# Fitting an antibody to an acidic face of an AAA ATPase

How does an antibody grip a surface where carboxylates lie among greasy side chains? Covering a charge strips away its water, so the binder must offer polar partners while still fitting the nonpolar patches. That is the problem posed by this site on an AAA ATPase from Bacillota.

Target sequence: MRYSIQGLTLEETADYCTSRLKIAGCMNEVFTPSALTAIHTITGGILRSINNIAIASLMYSTVRKMQVVDEETVYQANIETGI

Starting antibody Fv: VH: EVQLQESGPSLVKPSQTLSLTCSVTGDTSRSYRWSWIRKFPGNKLEYMGYIFKEGITIYHPSLKSRISITRDTSKNQYYLQLNSVTTEDTATYYCASDTDGVWGAGTTVTVSS VL: DIVLTQSPATLSVTPGDSVSLSCRASQSIRKVLHWYQQKSHESPRLLIKYASQLMSGIPSRFSGSGSGTDFTLSINSVETEDFGMYFCQQAYSFPFTFGGGTKLEIK

Modelled complex:
């Protein structure tokens, strides 16, 4: 596994999120660079936490009918879900 | 409903540390990020850095070696420290709640011998 | 860093005129662009979030449009209280940056 016990770097976190969306068939940018930074900052690169926050952010953005997830979206989703 | 007010010295000597306080009043239940922004002579704005509600800080790369943003949540205060100032740090300094889109009135700091 | 270029630097108009202020980004920032107004001796006031979302309490004569690299703030029928500085700010990628501003002044 390339993703280590010590948590992913910012670049690895960004690559992970992007790759998961491509596997799901999404070719458009969903997370802005500021969102990816926020995800890494909150999670420390820990994969389970990345997945939880990314999913919460996507759900939050869908409810609010937003085109992208930015830093504010990540933090608002994190606050509202209590993660 | 959120109000911010900056306080601190208006004059600082070169090589010293600039220290400012942001005092926040009102309902902060939806605020997640508190920022320091400065406006240079000539109206150029620079986003210096911010502190999240959880205490994590992010700094402008050009300031990273000499900036510190901290907080005292019991006083609802946020602090800026900028080390080793030069005359190029002369500016009006603002604190802001980005979530609410609210800025303080600003405090002008002159760096001069 | 993402550079925001505002034009014109100064816009001289008569109250009642309709105007458009431009903000251009050096790369796509999608819609993560905010507009601020700063009048003399006042703190900046957030007018518009995400290119087009008018903030509560801001008069409906203000509107915003754009996506990607080209953004516009429009004021329909300028009023005397609208004169001052207008800044765009991107929150797409840190460091967040501001445009150089447009001064709206009375002709």
């Amino acid at each position: 596994m390339r993703y280590s016990i010590q948590g992913l770097t910012l670049e690895e976190t960004a690559d992970y999120c992007t790759s998961r969306l491509k596997i799901a068939g999404c070719m458009n940018e969903v997370f802005t660079p500021s969102a990816l930074t926020a995800i890494h900052t909150i999670t420390g690169g820990i994969l389970r936490s990345i997945n939880n926050i990314a999913i919460a952010s996507l759900m939050y953005s869908t409810v609010r009918k937003m085109q992208v997830v930015d830093e504010e979206t990540v933090y608002q989703a994190n606050i509202e879900t209590g993660i | 409903e959120v109000q911010l007010q900056e306080s601190g010295p208006s004059l600082v000597k070169p090589s010293q540390t600039l220290s400012l306080t942001c005092s926040v009043t009102g309902d902060t239940s939806r605020s997640y990020r508190w920022s320091w922004i400065r406006k240079f002579p000539g109206n150029k704005l620079e986003y210096m850095g911010y502190i999240f509600k959880e205490g994590i800080t992010i700094y402008h790369p050009s300031l990273k070696s000499r900036i510190s943003i901290t907080r005292d949540t019991s006083k609802n205060q946020y602090y800026l420290q900028l080390n080793s100032v030069t005359t190029e740090d002369t500016a009006t300094y603002y604190c802001a709640s980005d979530t609410d889109g609210v800025w303080g009135a600003g405090t002008t700091v002159t760096v001069s011998s | 860093d993402i550079v925001l270029t505002q034009s014109p630097a100064t816009l001289s108009v008569t109250p009642g005129d309709s105007v458009s202020l431009s903000c251009r980004a050096s790369q796509s920032i999608r819609k993560v662009l905010h507009w601020y107004q700063q009048k003399s001796h006042e703190s900046p006031r957030l007018l518009i979030k995400y290119a087009s979302q008018l903030m509560s309490g801001i008069p409906s004569r203000f509107s915003g449009s754009g996506s990607g690299t080209d953004f516009t703030l429009s004021i329909n029928s300028v009023e005397t209280e609208d004169f001052g500085m207008y800044f765009c700010q991107q929150a797409y990628s840190f460091p967040f940056t501001f445009g150089g501003g447009t001064k709206l002044e009375i002709k």

Numbering runs sequentially along each chain. All structures and outcomes here come from computational predictions of the interface, and none is measured.

Initially, the heavy chain meets the target helix bearing E71, E72 and Y75, while the light chain reaches from target E29–S34 to M66–E72. Each round is compared with the parent, the best design so far.

## Light-chain Y50R

What happens when arginine replaces this CDR-L2 tyrosine? The variant is predicted to bind much more weakly, and the parent stays. The tyrosine lies against target M66 and D70 and hydrogen-bonds to D70 and E72. With arginine, no reliable binding arrangement emerges, suggesting that favorable charge cannot replace the ring's fit.

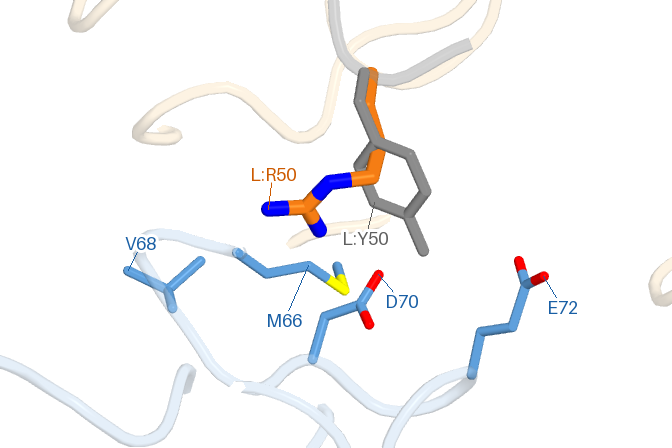
Light-chain Y50R is overlaid on the parent's pose near target M66, D70 and E72, with the old side chain gray, the new one orange and target residues blue. Throughout, dashed lines are the polar contacts of just the one model drawn; a bond that most other predictions lack is treated as absent in the text.

## Heavy-chain F52L and light-chain K31R

How do leucine in CDR-H2 and arginine in CDR-L1 fare together? They are expected to reduce affinity and are dropped. Heavy-chain L52 keeps phenylalanine's contact with target Y75 but loses E71, although heavy-chain Y32 gains Q76. Light-chain K31 only grazes target Q67, and arginine finds no lasting partner. Either swap could be responsible.

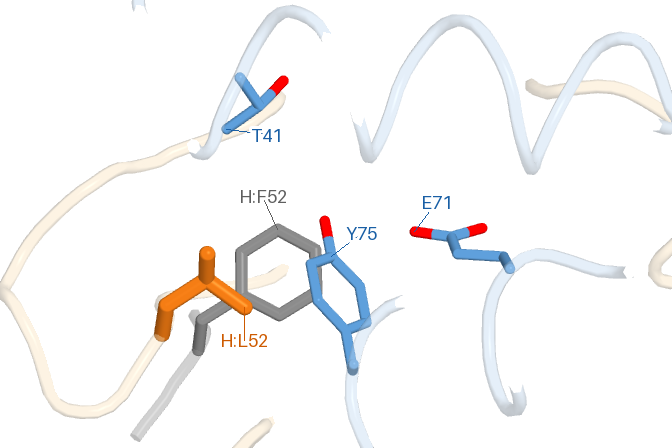
Heavy-chain F52L is shown with target T41, E71 and Y75.

## Light-chain Y92F and F96G

What follows from trimming two CDR-L3 aromatics? Binding is predicted to weaken, so the parent remains. Without the hydroxyl, light-chain F92 loses the hydrogen bond to target E29, while keeping T32, P33 and the backbone bonds to S34. Glycine gives up light-chain F96's faint contacts with target S34 and E71. Light-chain R30's salt bridge to E29 and some heavy-chain packing on E71 also disappear.

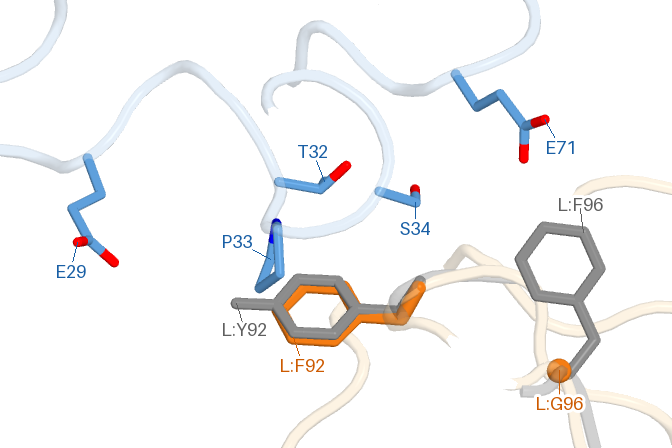
Light-chain Y92F and F96G appear beside target E29, T32, P33, S34 and E71.

## Heavy-chain R33K

Does it matter which positive residue occupies this CDR-H1 position? Lysine is predicted to bind more tightly and enters the parent. Both residues form a salt bridge with target E71, but light-chain F96 now also rests against that glutamate. The slimmer lysine may let its neighbors settle closer.

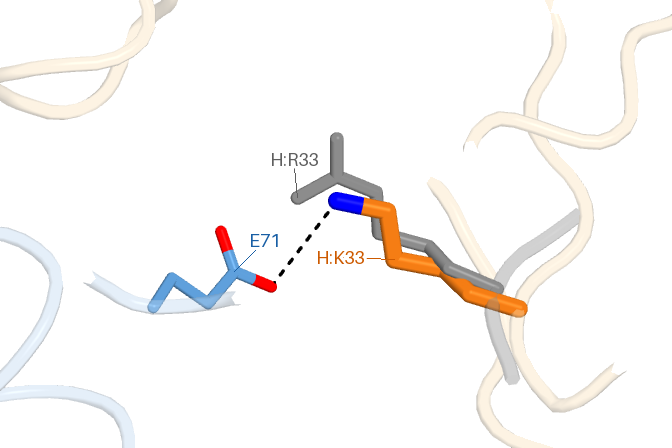
Heavy-chain R33K is shown with target E71.

## Light-chain K31N

What about a shorter, neutral residue in CDR-L1? This swap is expected to enhance affinity and is carried forward. Lysine has no consistent target partner in this parent, whereas asparagine nestles against Q67. A compact amide plausibly fits this loop better than a long, mobile side chain.

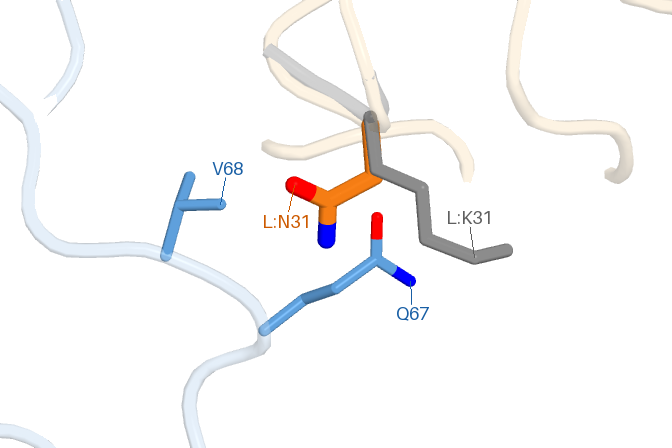
Light-chain K31N appears near target Q67 and V68.

## Light-chain Y92L

How does leucine compare with tyrosine in CDR-L3? Weaker binding is predicted, and tyrosine stays. Leucine preserves the contacts with target T32, P33 and S34 but cannot hydrogen-bond to E29. Light-chain R30 again loses its salt bridge to E29, and light-chain V32 loses D70. This lone swap suggests that tyrosine helps organize the surrounding contacts.

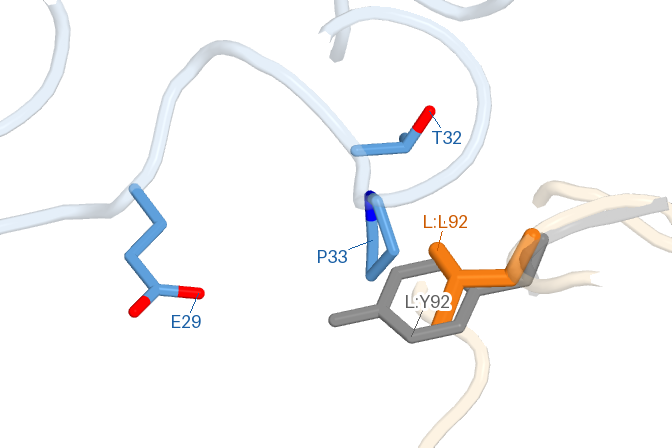
Light-chain Y92L is shown with target E29, T32 and P33.

## Heavy-chain G101S and light-chain F96Y

What comes of adding a hydroxyl to each CDR3? The pair is predicted to strengthen binding, and both swaps join the parent. Light-chain Y96 retains phenylalanine's packing against target S34 and adds a hydrogen bond to E71. Heavy-chain position 101 has no stable target contact before or after. The new bond is an appealing explanation, but neither swap is tested alone.

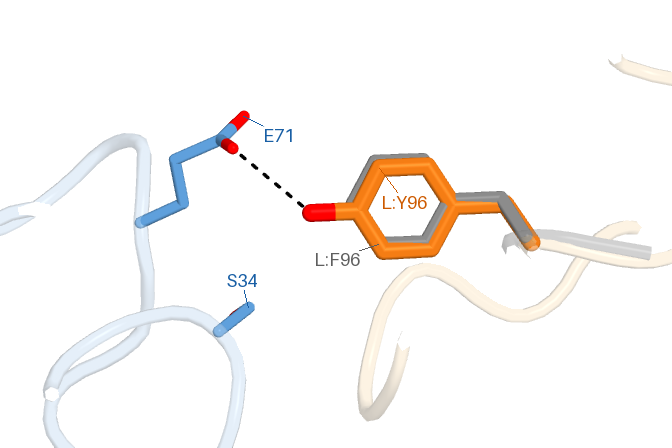
Light-chain F96Y appears beside target S34 and E71.

## Heavy-chain D98G and light-chain Y50R

What if the CDR-L2 arginine comes with one less acid in CDR-H3? A large loss of affinity is expected, and both swaps are discarded. In the parent, heavy-chain D98 merely brushes target E72, while light-chain Y50 covers M66 and bonds to D70. The variant cannot be placed with confidence, echoing Y50R alone, so glycine's own effect is unknown.

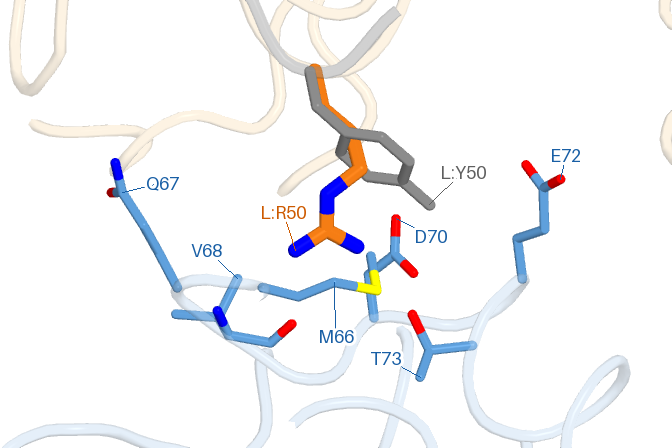
Light-chain Y50R is overlaid on the parent's pose near target M66, D70 and E72.

## Heavy-chain R30H

How does histidine do in place of this CDR-H1 arginine? Predicted binding is about unchanged, and the parent is kept. Arginine hydrogen-bonds to target Q76 and leans on I79, while histidine only skims both. Those contacts apparently contribute little.

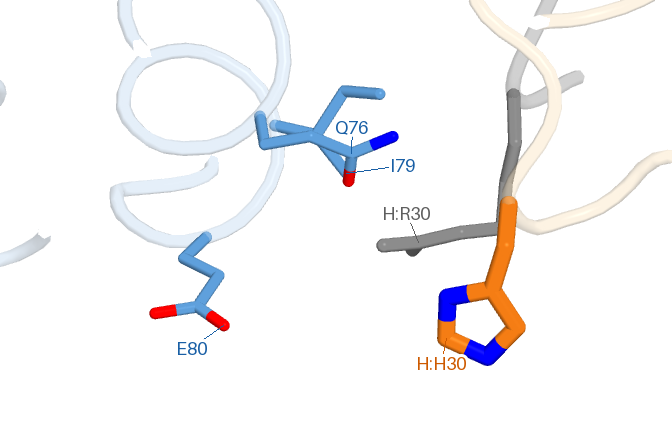
Heavy-chain R30H is shown with target Q76, I79 and E80.

## Light-chain N31V and Y92D

What do valine in CDR-L1 and aspartate in CDR-L3 bring? Together they are expected to reduce affinity, so neither is retained. Light-chain V31 keeps target Q67 and adds V68, but light-chain D92 loses E29 and P33, perhaps through its shortness and repulsion from E29. Heavy-chain T99 gains contact with target E72, while heavy-chain Y32 loses its bond to E71. Valine's individual effect remains unresolved.

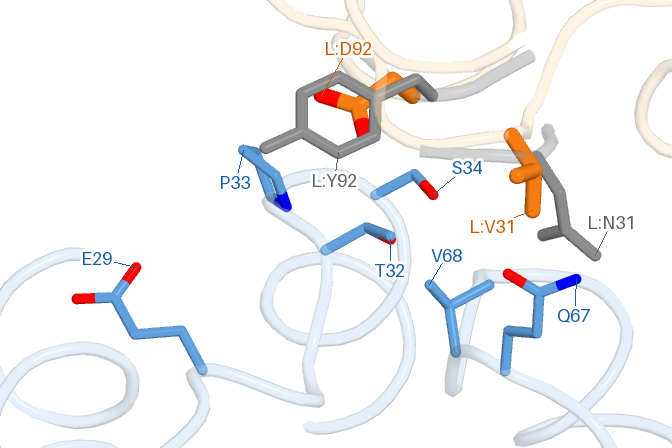
Light-chain N31V and Y92D appear with target E29, T32, P33, S34, Q67 and V68.

## Heavy-chain F52H and light-chain Y92I

Where do histidine in CDR-H2 and isoleucine in CDR-L3 lead? This variant is predicted to bind more weakly and is set aside. Heavy-chain H52 keeps target Y75 but loses T41 and E71, and light-chain I92 loses E29 and P33. Heavy-chain Y32 and E54 also give up hydrogen bonds to E71 and Y75, respectively. With losses on both chains, blame cannot be assigned to one swap.

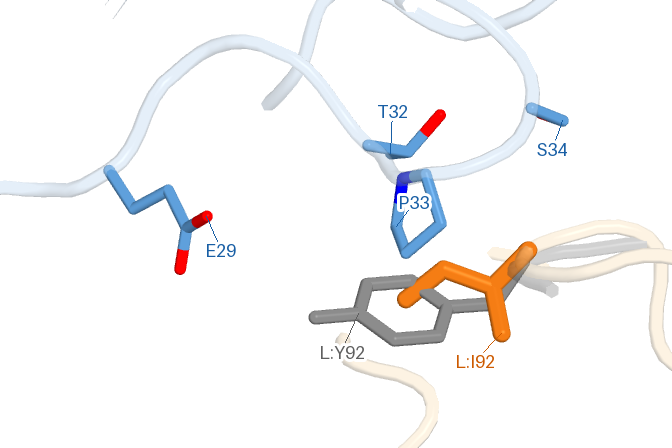
Light-chain Y92I is shown with target E29, T32, P33 and S34.

## Light-chain R30Y and A91L

How does the interface take tyrosine in CDR-L1 and leucine in CDR-L3? Affinity is expected to stay about level, leaving the parent in place. Light-chain Y30 trades arginine's bonds to target E29 for contact with V30 and keeps V68. Light-chain L91 retains the backbone bond to S34. Light-chain Y92 loses E29 as well, so new packing, including heavy-chain T99 against E72, may offset the lost polar contacts.

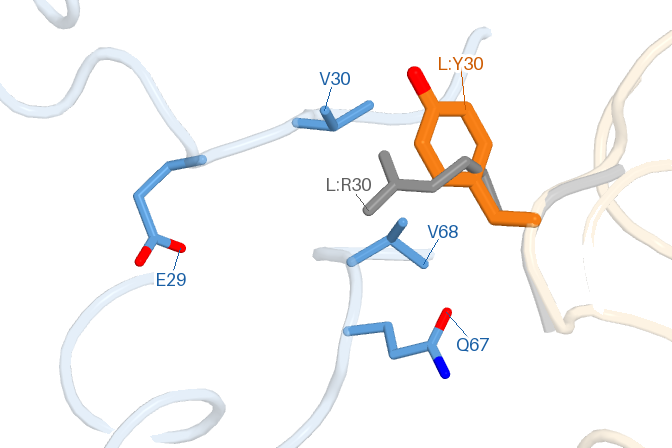
Light-chain R30Y appears near target E29, V30, Q67 and V68.

## Heavy-chain S31D and F52L

What does the CDR-H2 leucine do alongside aspartate in CDR-H1? Little change in binding is predicted, and the parent stands. Heavy-chain position 31 has no persistent target contact either way. Leucine keeps only target Y75, and hydrogen bonds from heavy-chain Y32 and E54 vanish. The contacts do not explain why these losses are tolerated.

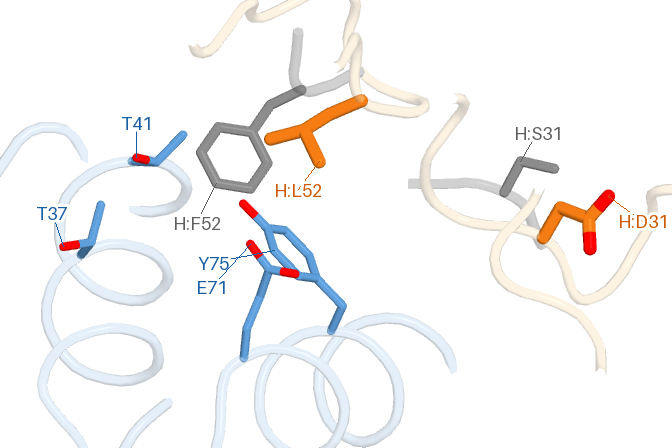
Heavy-chain S31D and F52L are shown with target T37, T41, E71 and Y75.

## Heavy-chain Y32W and light-chain Y50F

What happens when tyrosines in CDR-H1 and CDR-L2 become other aromatics? The pair is predicted to weaken binding sharply and is rejected. In the parent, heavy-chain Y32 bonds to target E71 and packs against E72 and Y75, while light-chain Y50 bonds to D70. The variant yields no dependable pose. Missing hydroxyls or tryptophan's bulk could be the cause.

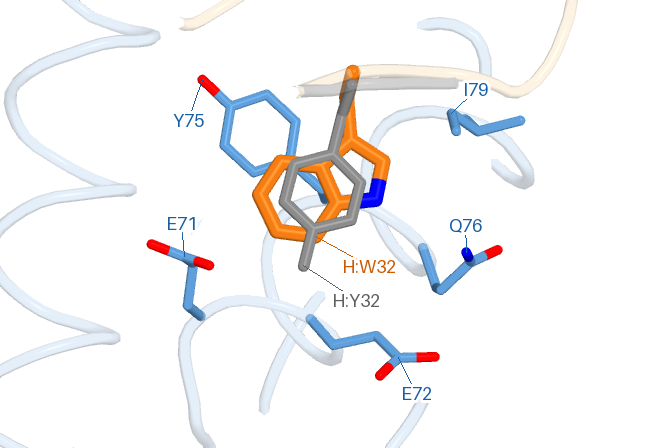
Heavy-chain Y32W is overlaid on the parent's pose near target E71, E72 and Y75.

## Light-chain R30P and Y50V

And how do proline in CDR-L1 and valine in CDR-L2 fare? Far weaker binding is predicted, so the parent holds. Neither residue can donate the bonds that light-chain R30 makes to target E29 and light-chain Y50 to D70. The variant's placement is too uncertain to reveal its contacts, and proline may also distort its loop.

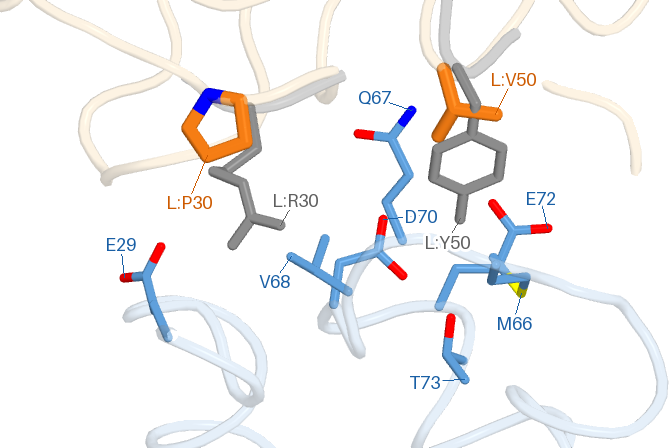
Light-chain R30P and Y50V are overlaid on the parent's pose near target E29, M66, V68 and D70.

## What this target wants

The best design carries heavy-chain R33K and G101S with light-chain K31N and F96Y. It is predicted to bind far more tightly than the start, with moderate confidence in the modelled interface.

Final antibody Fv: VH: EVQLQESGPSLVKPSQTLSLTCSVTGDTSRSYKWSWIRKFPGNKLEYMGYIFKEGITIYHPSLKSRISITRDTSKNQYYLQLNSVTTEDTATYYCASDTDSVWGAGTTVTVSS VL: DIVLTQSPATLSVTPGDSVSLSCRASQSIRNVLHWYQQKSHESPRLLIKYASQLMSGIPSRFSGSGSGTDFTLSINSVETEDFGMYFCQQAYSFPYTFGGGTKLEIK

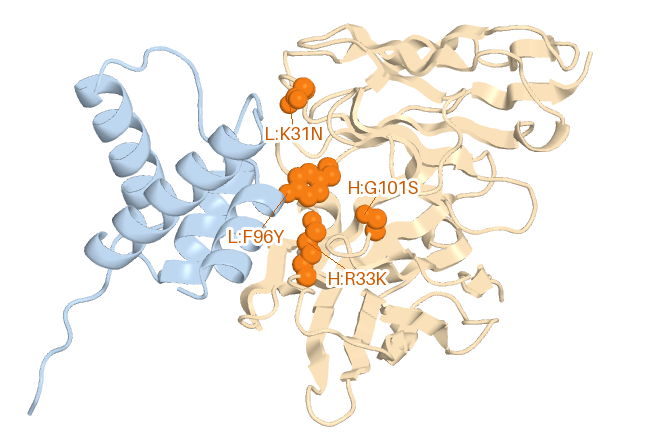
The final complex shows the target in pale blue, the binder in pale orange and side chains that differ from the start as orange spheres.

The predictions favor surrounding target E71 with heavy-chain K33 and hydrogen-bonding tyrosines: heavy-chain Y32 and Y50, and light-chain Y96. They favor tyrosine at light-chain 50 against target M66 and D70, tyrosine at light-chain 92 spanning E29 to S34, and compact asparagine at light-chain 31 beside Q67. Heavy-chain F52 gives broad contact around target Y75, though leucine is tolerated in one pairing, and position 30 on either chain allows some variation.

Above all, the predictions argue against replacing light-chain Y50 or Y92, and against assuming that more positive charge suits an acidic site. These carboxylates appear best served by side chains that pack and hydrogen-bond at once.